Engineer: The target is a bacterial HTH marR-type domain-containing protein.

Target sequence: MLGSISREQLDEILFGALQAIYRFERAKVERFGLTYEQIYLLQFLRRQGPAAMGDIAAEMKIPVSTATRLIDRMEKRRLLQRRQSPGDKRRRIVQIAAEGENLVRAVEEHTFALLLSNLKNRADIDIEGVIRTARQLKEILDTQDAQPKKER

Starting minibinder: ESRVERITREFWEEHFEALDYLRESDESDDEIEARFAEMLREYRARLEEAREEDEDDEDYGEDAEPYLSIVERAVPANVEAVLELRRAR

Computed backbone of the complex, before any changes:
Amino acid sequence: MLGSISREQLDEILFGALQAIYRFERAKVERFGLTYEQIYLLQFLRRQGPAAMGDIAAEMKIPVSTATRLIDRMEKRRLLQRRQSPGDKRRRIVQIAAEGENLVRAVEEHTFALLLSNLKNRADIDIEGVIRTARQLKEILDTQDAQPKKER
Amino acid sequence: ESRVERITREFWEEHFEALDYLRESDESDDEIEARFAEMLREYRARLEEAREEDEDDEDYGEDAEPYLSIVERAVPANVEAVLELRRAR
């Protein structure tokens, strides 16, 4: 599959894609008054449900103290809430609050409308193909299901 | 659910319904901007009314600022995106 593309060409293509995504996400984050970490955590909680502080820290690859400060700030903004776990008073779980869900939906509506606008200006783009490719890229890059690397 | 929370939930429901409707409506850009501006003014008024009623009752009222700050950023951003989508048509 990669035999017809050089390492330099692949590096340039991947960085170009990353740069475009980065710029797109930064513009969105600024408009909504959120950071990448805040959006990621809200999306994670919405998809995975309530999670313990340690699980959040592990998922985001940050120290528990850092996760605690992030969650403190987001709780003050009414985006999420902490409660004691049933059956273990020392265990706190974090869940997305209704306002957090509304904010994420607003961000998603904005992103969807903007992407549709950009794509309608590009009749040459195969939208179904882009979606299919994005799903395949997730499968290729997803380290959650990583198998031992094949020797080359 | 507090009064501020209910007022905010009702606002979000109206906001998302309006976004869905206006993506394909024949209204002009000015009419769309006016519609969302009015919805936001009504939201602010409802929050202020709720605050005044809580003060009269001496009940502990919930602070609206966290909710309002989110809405005031989100609404303009979504309106701009809808207008951009419509111009691409």

All structures and binding outcomes here are computed predictions rather than measurements.

The first candidate combines I70->P, A77->D and A81->L in the binder. Good idea or bad idea?

Analyst: Bad idea; predicted binding drops sharply. In the parent, these helix 3 residues rest against the target: I70 on L79, E99 and L103, A77 on R31 and F32, and A81 on H110. The candidate has no reliable placement. Proline could disrupt the helix, aspartate puts charge beside an aromatic ring, and leucine adds bulk, but their effects can't be separated.

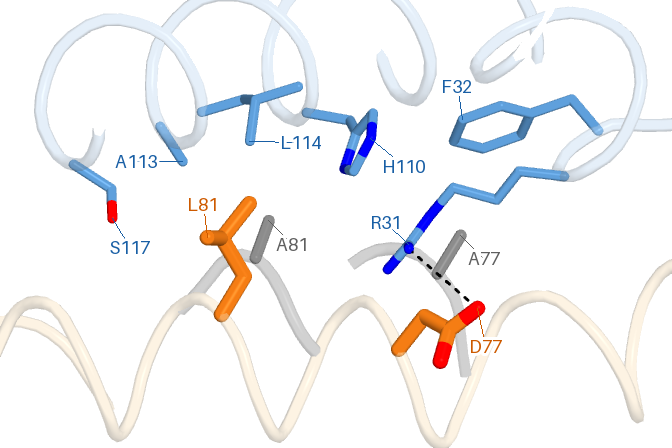
A81->L and A77->D near target R31, F32 and H110, with old side chains gray, new ones orange and target residues blue. Each close-up shows one of several predicted models, with close polar atoms joined by dashes; the discussion ignores those that don't recur across predictions.

Engineer: Is N78->Q a favourable change?

Analyst: No, it is predicted to be strongly unfavourable. The binder's N78, in helix 3, hydrogen-bonds to the target backbone at A106 and H110. Glutamine offers the same amide on a longer arm, yet the binding pose becomes uncertain, suggesting that reach matters here.

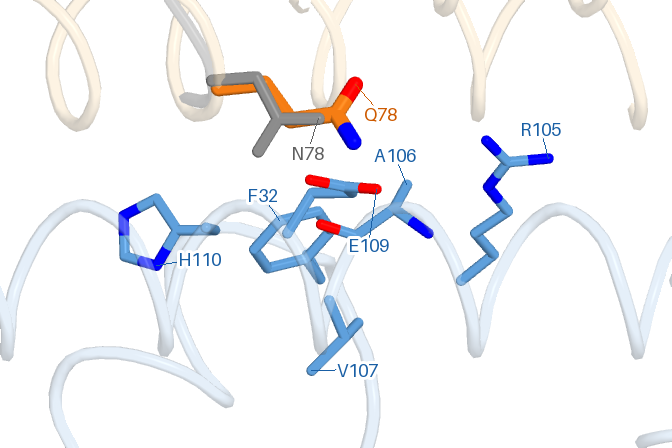
N78->Q laid onto the parent's pose, near target A106 and H110.

Engineer: Do F16->Q, A74->S and E80->R together damage the interface?

Analyst: Yes, predicted binding suffers badly. The parent's F16, in helix 1, lies against target R105, A106 and E109, while A74 touches target F32 and E80 forms a salt bridge with target R31. No dependable pose remains. Two nonpolar contacts turn polar and an attraction becomes a likely repulsion, so any of them could contribute.

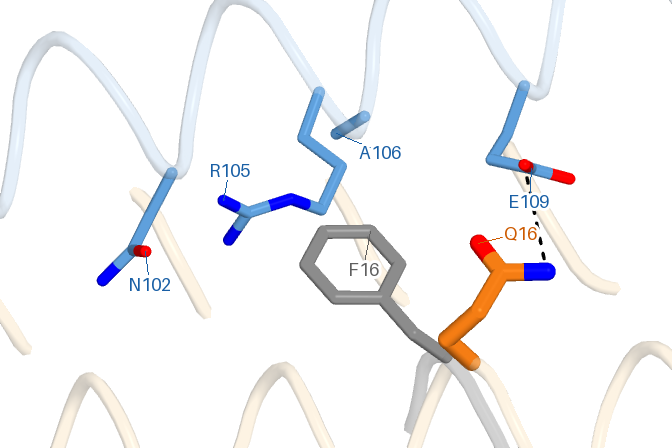
F16->Q beside target R105, A106 and E109.

Engineer: Does the W12->F variant lose affinity?

Analyst: Yes, predicted affinity falls steeply. The binder's W12, in helix 1, covers target E99, N102 and A106 and hydrogen-bonds to E99. Phenylalanine is smaller and lacks the ring NH, which may explain why the model can't settle on a complex.

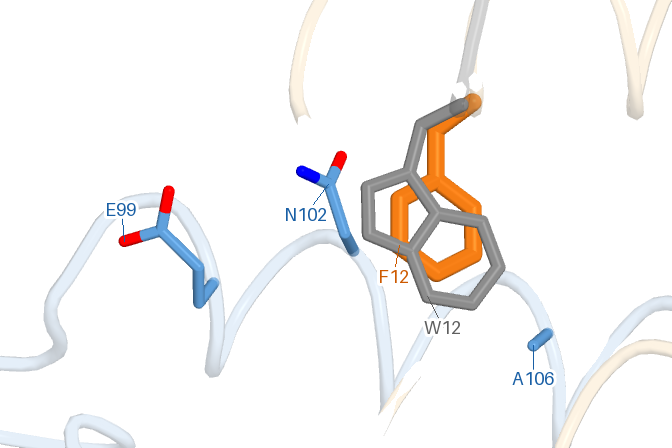
W12->F beside target E99, N102 and A106.

Engineer: Is A88->M a good idea?

Analyst: No, predicted binding drops. The binder's A88 sits against target S117 at the end of helix 3. With methionine the placement is doubtful, perhaps because a long side chain fits poorly there.

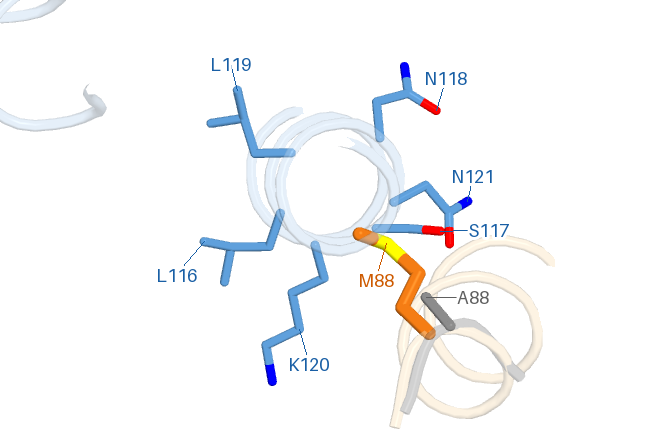
A88->M laid onto the parent's pose, near target S117 and K120.

Engineer: Would T8->A be favourable?

Analyst: Yes, predicted binding improves, and this becomes the parent. Either residue only grazes target E99, and the binder's R73 and N78 actually lose their packing against target G33 and H110, respectively. The contacts don't explain the gain, though alanine may stabilise helix 1 better than threonine does.

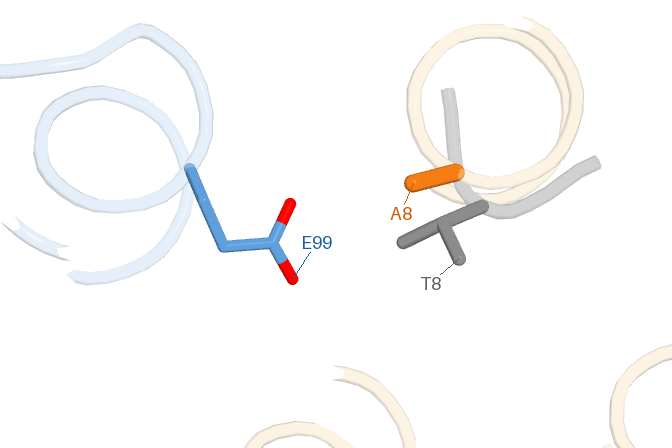
T8->A near target E99.

Engineer: Is the interface harmed by F16->W, Y67->E and R89->D?

Analyst: Yes, severely, according to the prediction. The parent's F16 meets target R105, A106 and E109, its Y67 lies on target R78 and E99, and its terminal R89 brushes target K120. The candidate finds no convincing pose. Tryptophan may crowd its site, or glutamate may repel E99, but neither is tested alone.

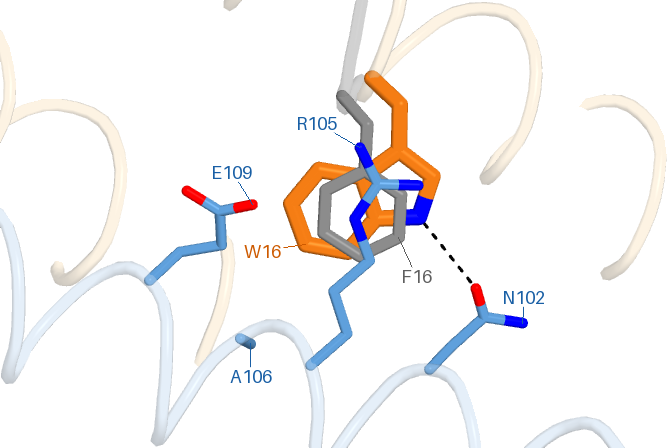
F16->W beside target R105, A106 and E109.

Engineer: Does P66->A cost affinity?

Analyst: Yes, the predicted loss is large. The binder's P66, in helix 3, contacts target R77 and R78, whereas alanine reaches only R77. Losing the R78 contact may matter in this parent, although that is a small change for such a drop.

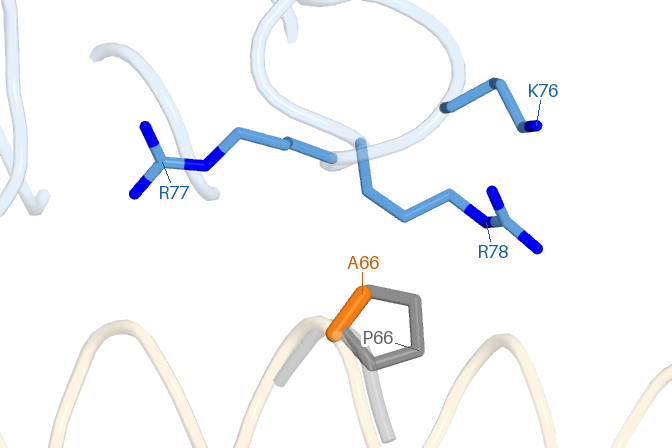
P66->A beside target R77 and R78.

Engineer: What about A8->T, W12->F and P66->E: good or bad?

Analyst: Bad; modelled binding falls a long way. No pose is trustworthy, so there is no evidence that the new glutamate pairs with target R77 or R78. The candidate undoes the helpful alanine and removes W12's hydrogen bond to target E99, so the drop says little about glutamate itself.

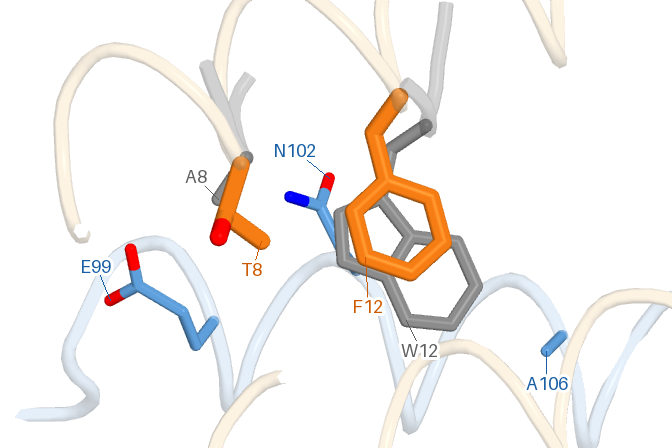
W12->F and A8->T near target E99, N102 and A106.

Engineer: Are F16->Y, A88->N and R89->K favourable together?

Analyst: No, the prediction is unfavourable. The binder's Y16 keeps contact with target R105 and E109 and hydrogen-bonds to the backbone of N102 and A106, but stops packing against A106. N88 hydrogen-bonds to target S117 while giving up alanine's packing and its backbone bond to target K120. K89 now leans on K120, and the binder's R73 regains target G33. New hydrogen bonds may not repay the cost of taking polar groups out of water, though no single mutation can be blamed.

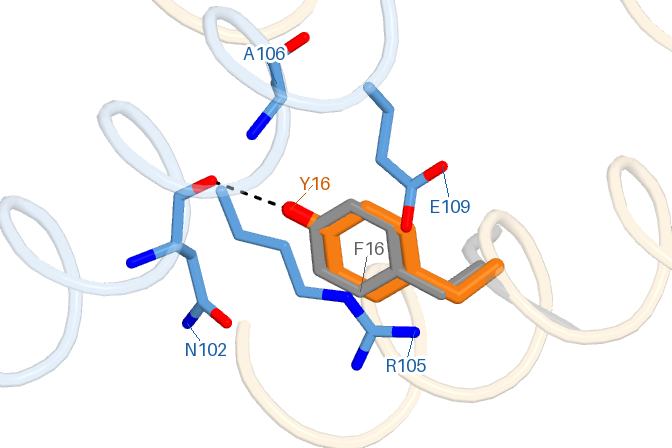
F16->Y beside target N102, R105, A106 and E109.

Engineer: Does F16->L alone damage the interface?

Analyst: Yes, binding is expected to suffer greatly, and the pose becomes unreliable. Leucine is still hydrophobic, so the target patch at R105, A106 and E109 seems to need the size and flat shape of phenylalanine as well.

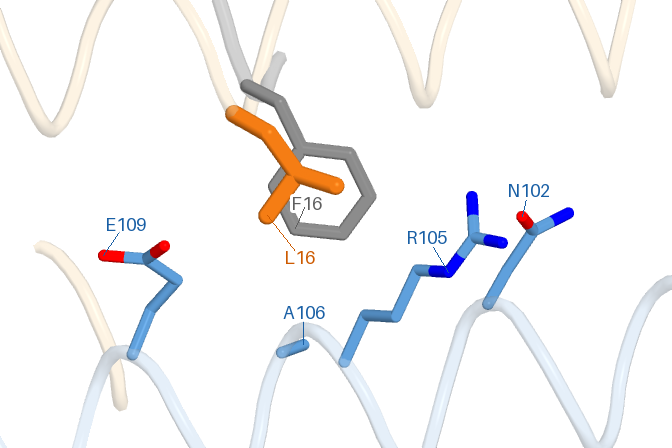
F16->L beside target R105, A106 and E109.

Engineer: Does D59->E lose affinity?

Analyst: No, predicted affinity is about the same, and the parent stays. The mutation keeps the charge at a helix 3 position where neither residue makes lasting contact with the target.

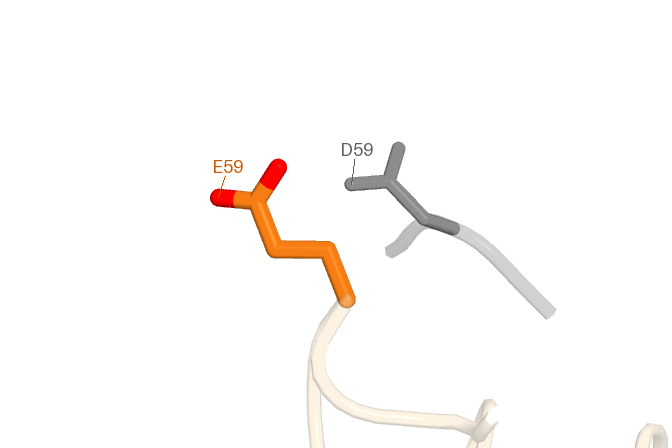
D59->E with the parent laid onto the new pose and no target residue close enough to show.

Engineer: Is combining F16->Y, R73->A and N78->Y a good idea?

Analyst: No, predicted binding plunges, and the placement is unresolved. The binder loses the R73 side chain that lies on target F32 and the N78 amide that bonds to the backbone of target H110. A bulky ring at 78 fits the idea that reach matters there, but the other mutations may also hurt.

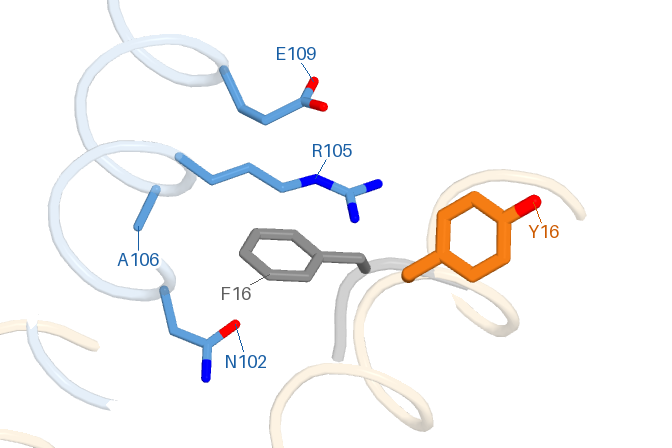
F16->Y laid onto the parent's pose, near target R105, A106 and E109.

Engineer: Are L22->A, G61->A and P66->A a favourable set?

Analyst: Yes, predicted binding improves, and all three carry into the new parent. Binder positions 22 and 61 have no persistent target contact before or after. A66 again touches only target R77, while the binder's N78 recovers its packing on target H110. Since P66->A alone is strongly unfavourable, its effect evidently depends on context, and the target's R78 need not be touched from this position. Replacing glycine and proline might steady helix 3 together, but L22->A could matter too.

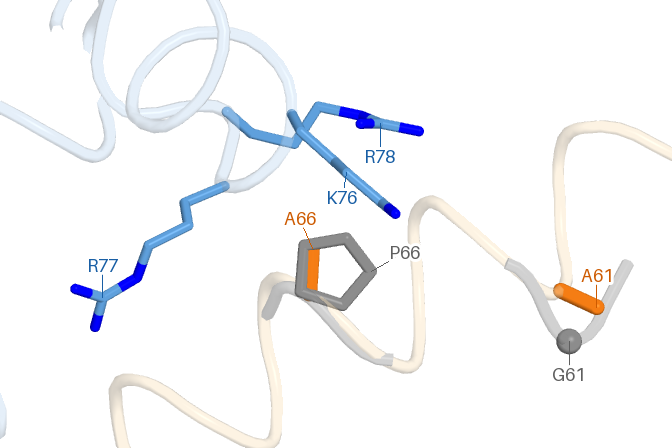
P66->A and G61->A, with target K76, R77 and R78.

Engineer: Does E84->M hurt the interface?

Analyst: Yes, predicted binding suffers heavily, with no credible pose. The binder's E84, in helix 3, hydrogen-bonds to target S117 through its backbone. Methionine could do that too, so the contact doesn't explain the loss; removing the charge may play a part.

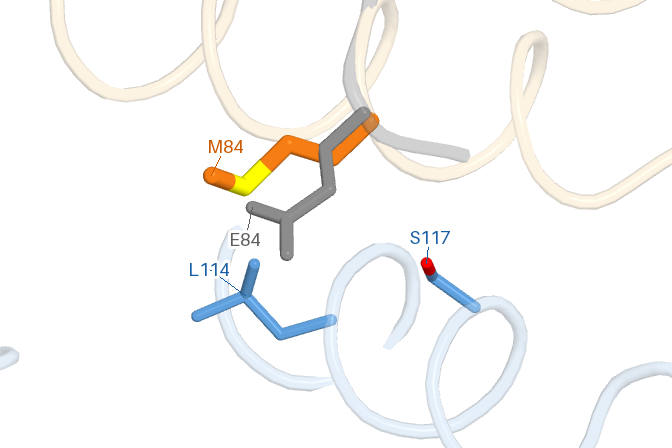
E84->M laid onto the parent's pose, near target L114 and S117.

Engineer: Does the H15->F variant lose affinity?

Analyst: No, it gains predicted affinity and becomes the parent. Neither residue holds a contact with the target, so the effect is probably indirect. Phenylalanine might support helix 1 beside the binder's W12 and F16.

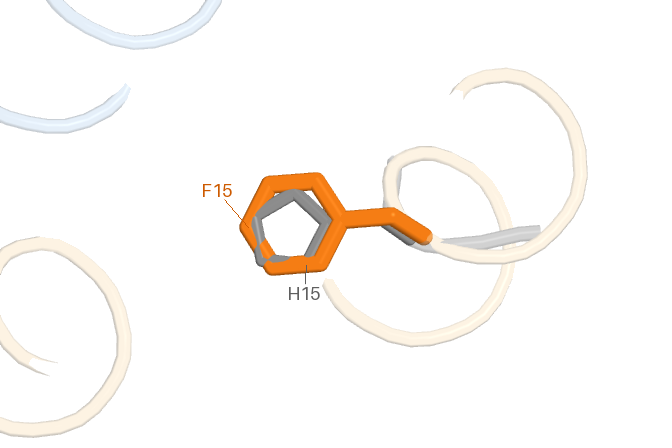
H15->F, with no target residue close enough to show.

Engineer: L85->Y: good idea or bad idea?

Analyst: Neither, really. Predicted binding holds steady, and the parent keeps leucine. The binder's L85, late in helix 3, contacts target A113, L116 and S117. Tyrosine keeps the latter two, suggesting room for a ring but no benefit from it.

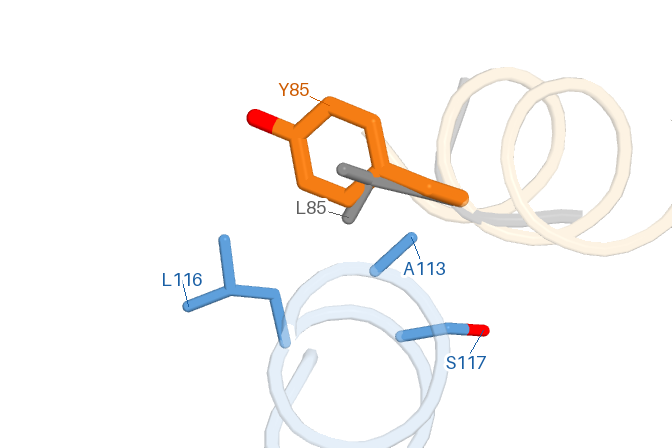
L85->Y beside target A113, L116 and S117.

Engineer: Which design comes out best, and what does this target want?

Analyst: The best carries T8->A, H15->F, L22->A, G61->A and P66->A. It is predicted to bind far better than the start, with a confidently modelled interface.

Final sequence: ESRVERIAREFWEEFFEALDYARESDESDDEIEARFAEMLREYRARLEEAREEDEDDEDYAEDAEAYLSIVERAVPANVEAVLELRRAR

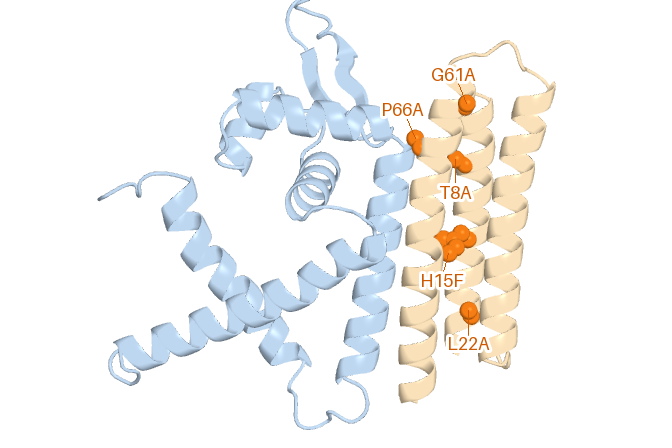
The whole final complex, with the target pale blue, the binder pale orange and mutated side chains as orange spheres.

Analyst: On binder helix 1, the predictions favour tryptophan at 12, bonding to target E99, and phenylalanine at 16, against target R105, A106 and E109. On helix 3 they favour asparagine at 78 for the target backbone, glutamate at 84 and a small residue at 88, while 85 accepts leucine or tyrosine.

The modelled interface also uses the binder's Y67 and I70 around target E99, and R73, A74 and A77 on target F32. Salt bridges join binder R23, D63 and E80 to target E109, R78 and R31, respectively. None of these binder positions is tested alone.

The predictions argue against shrinking the aromatics at 12 and 16, lengthening 78, putting methionine at 84 or 88, or replacing P66 by itself. They favour keeping the central contacts and tuning the helices around them, where the mutations that are kept touch the target little or not at all.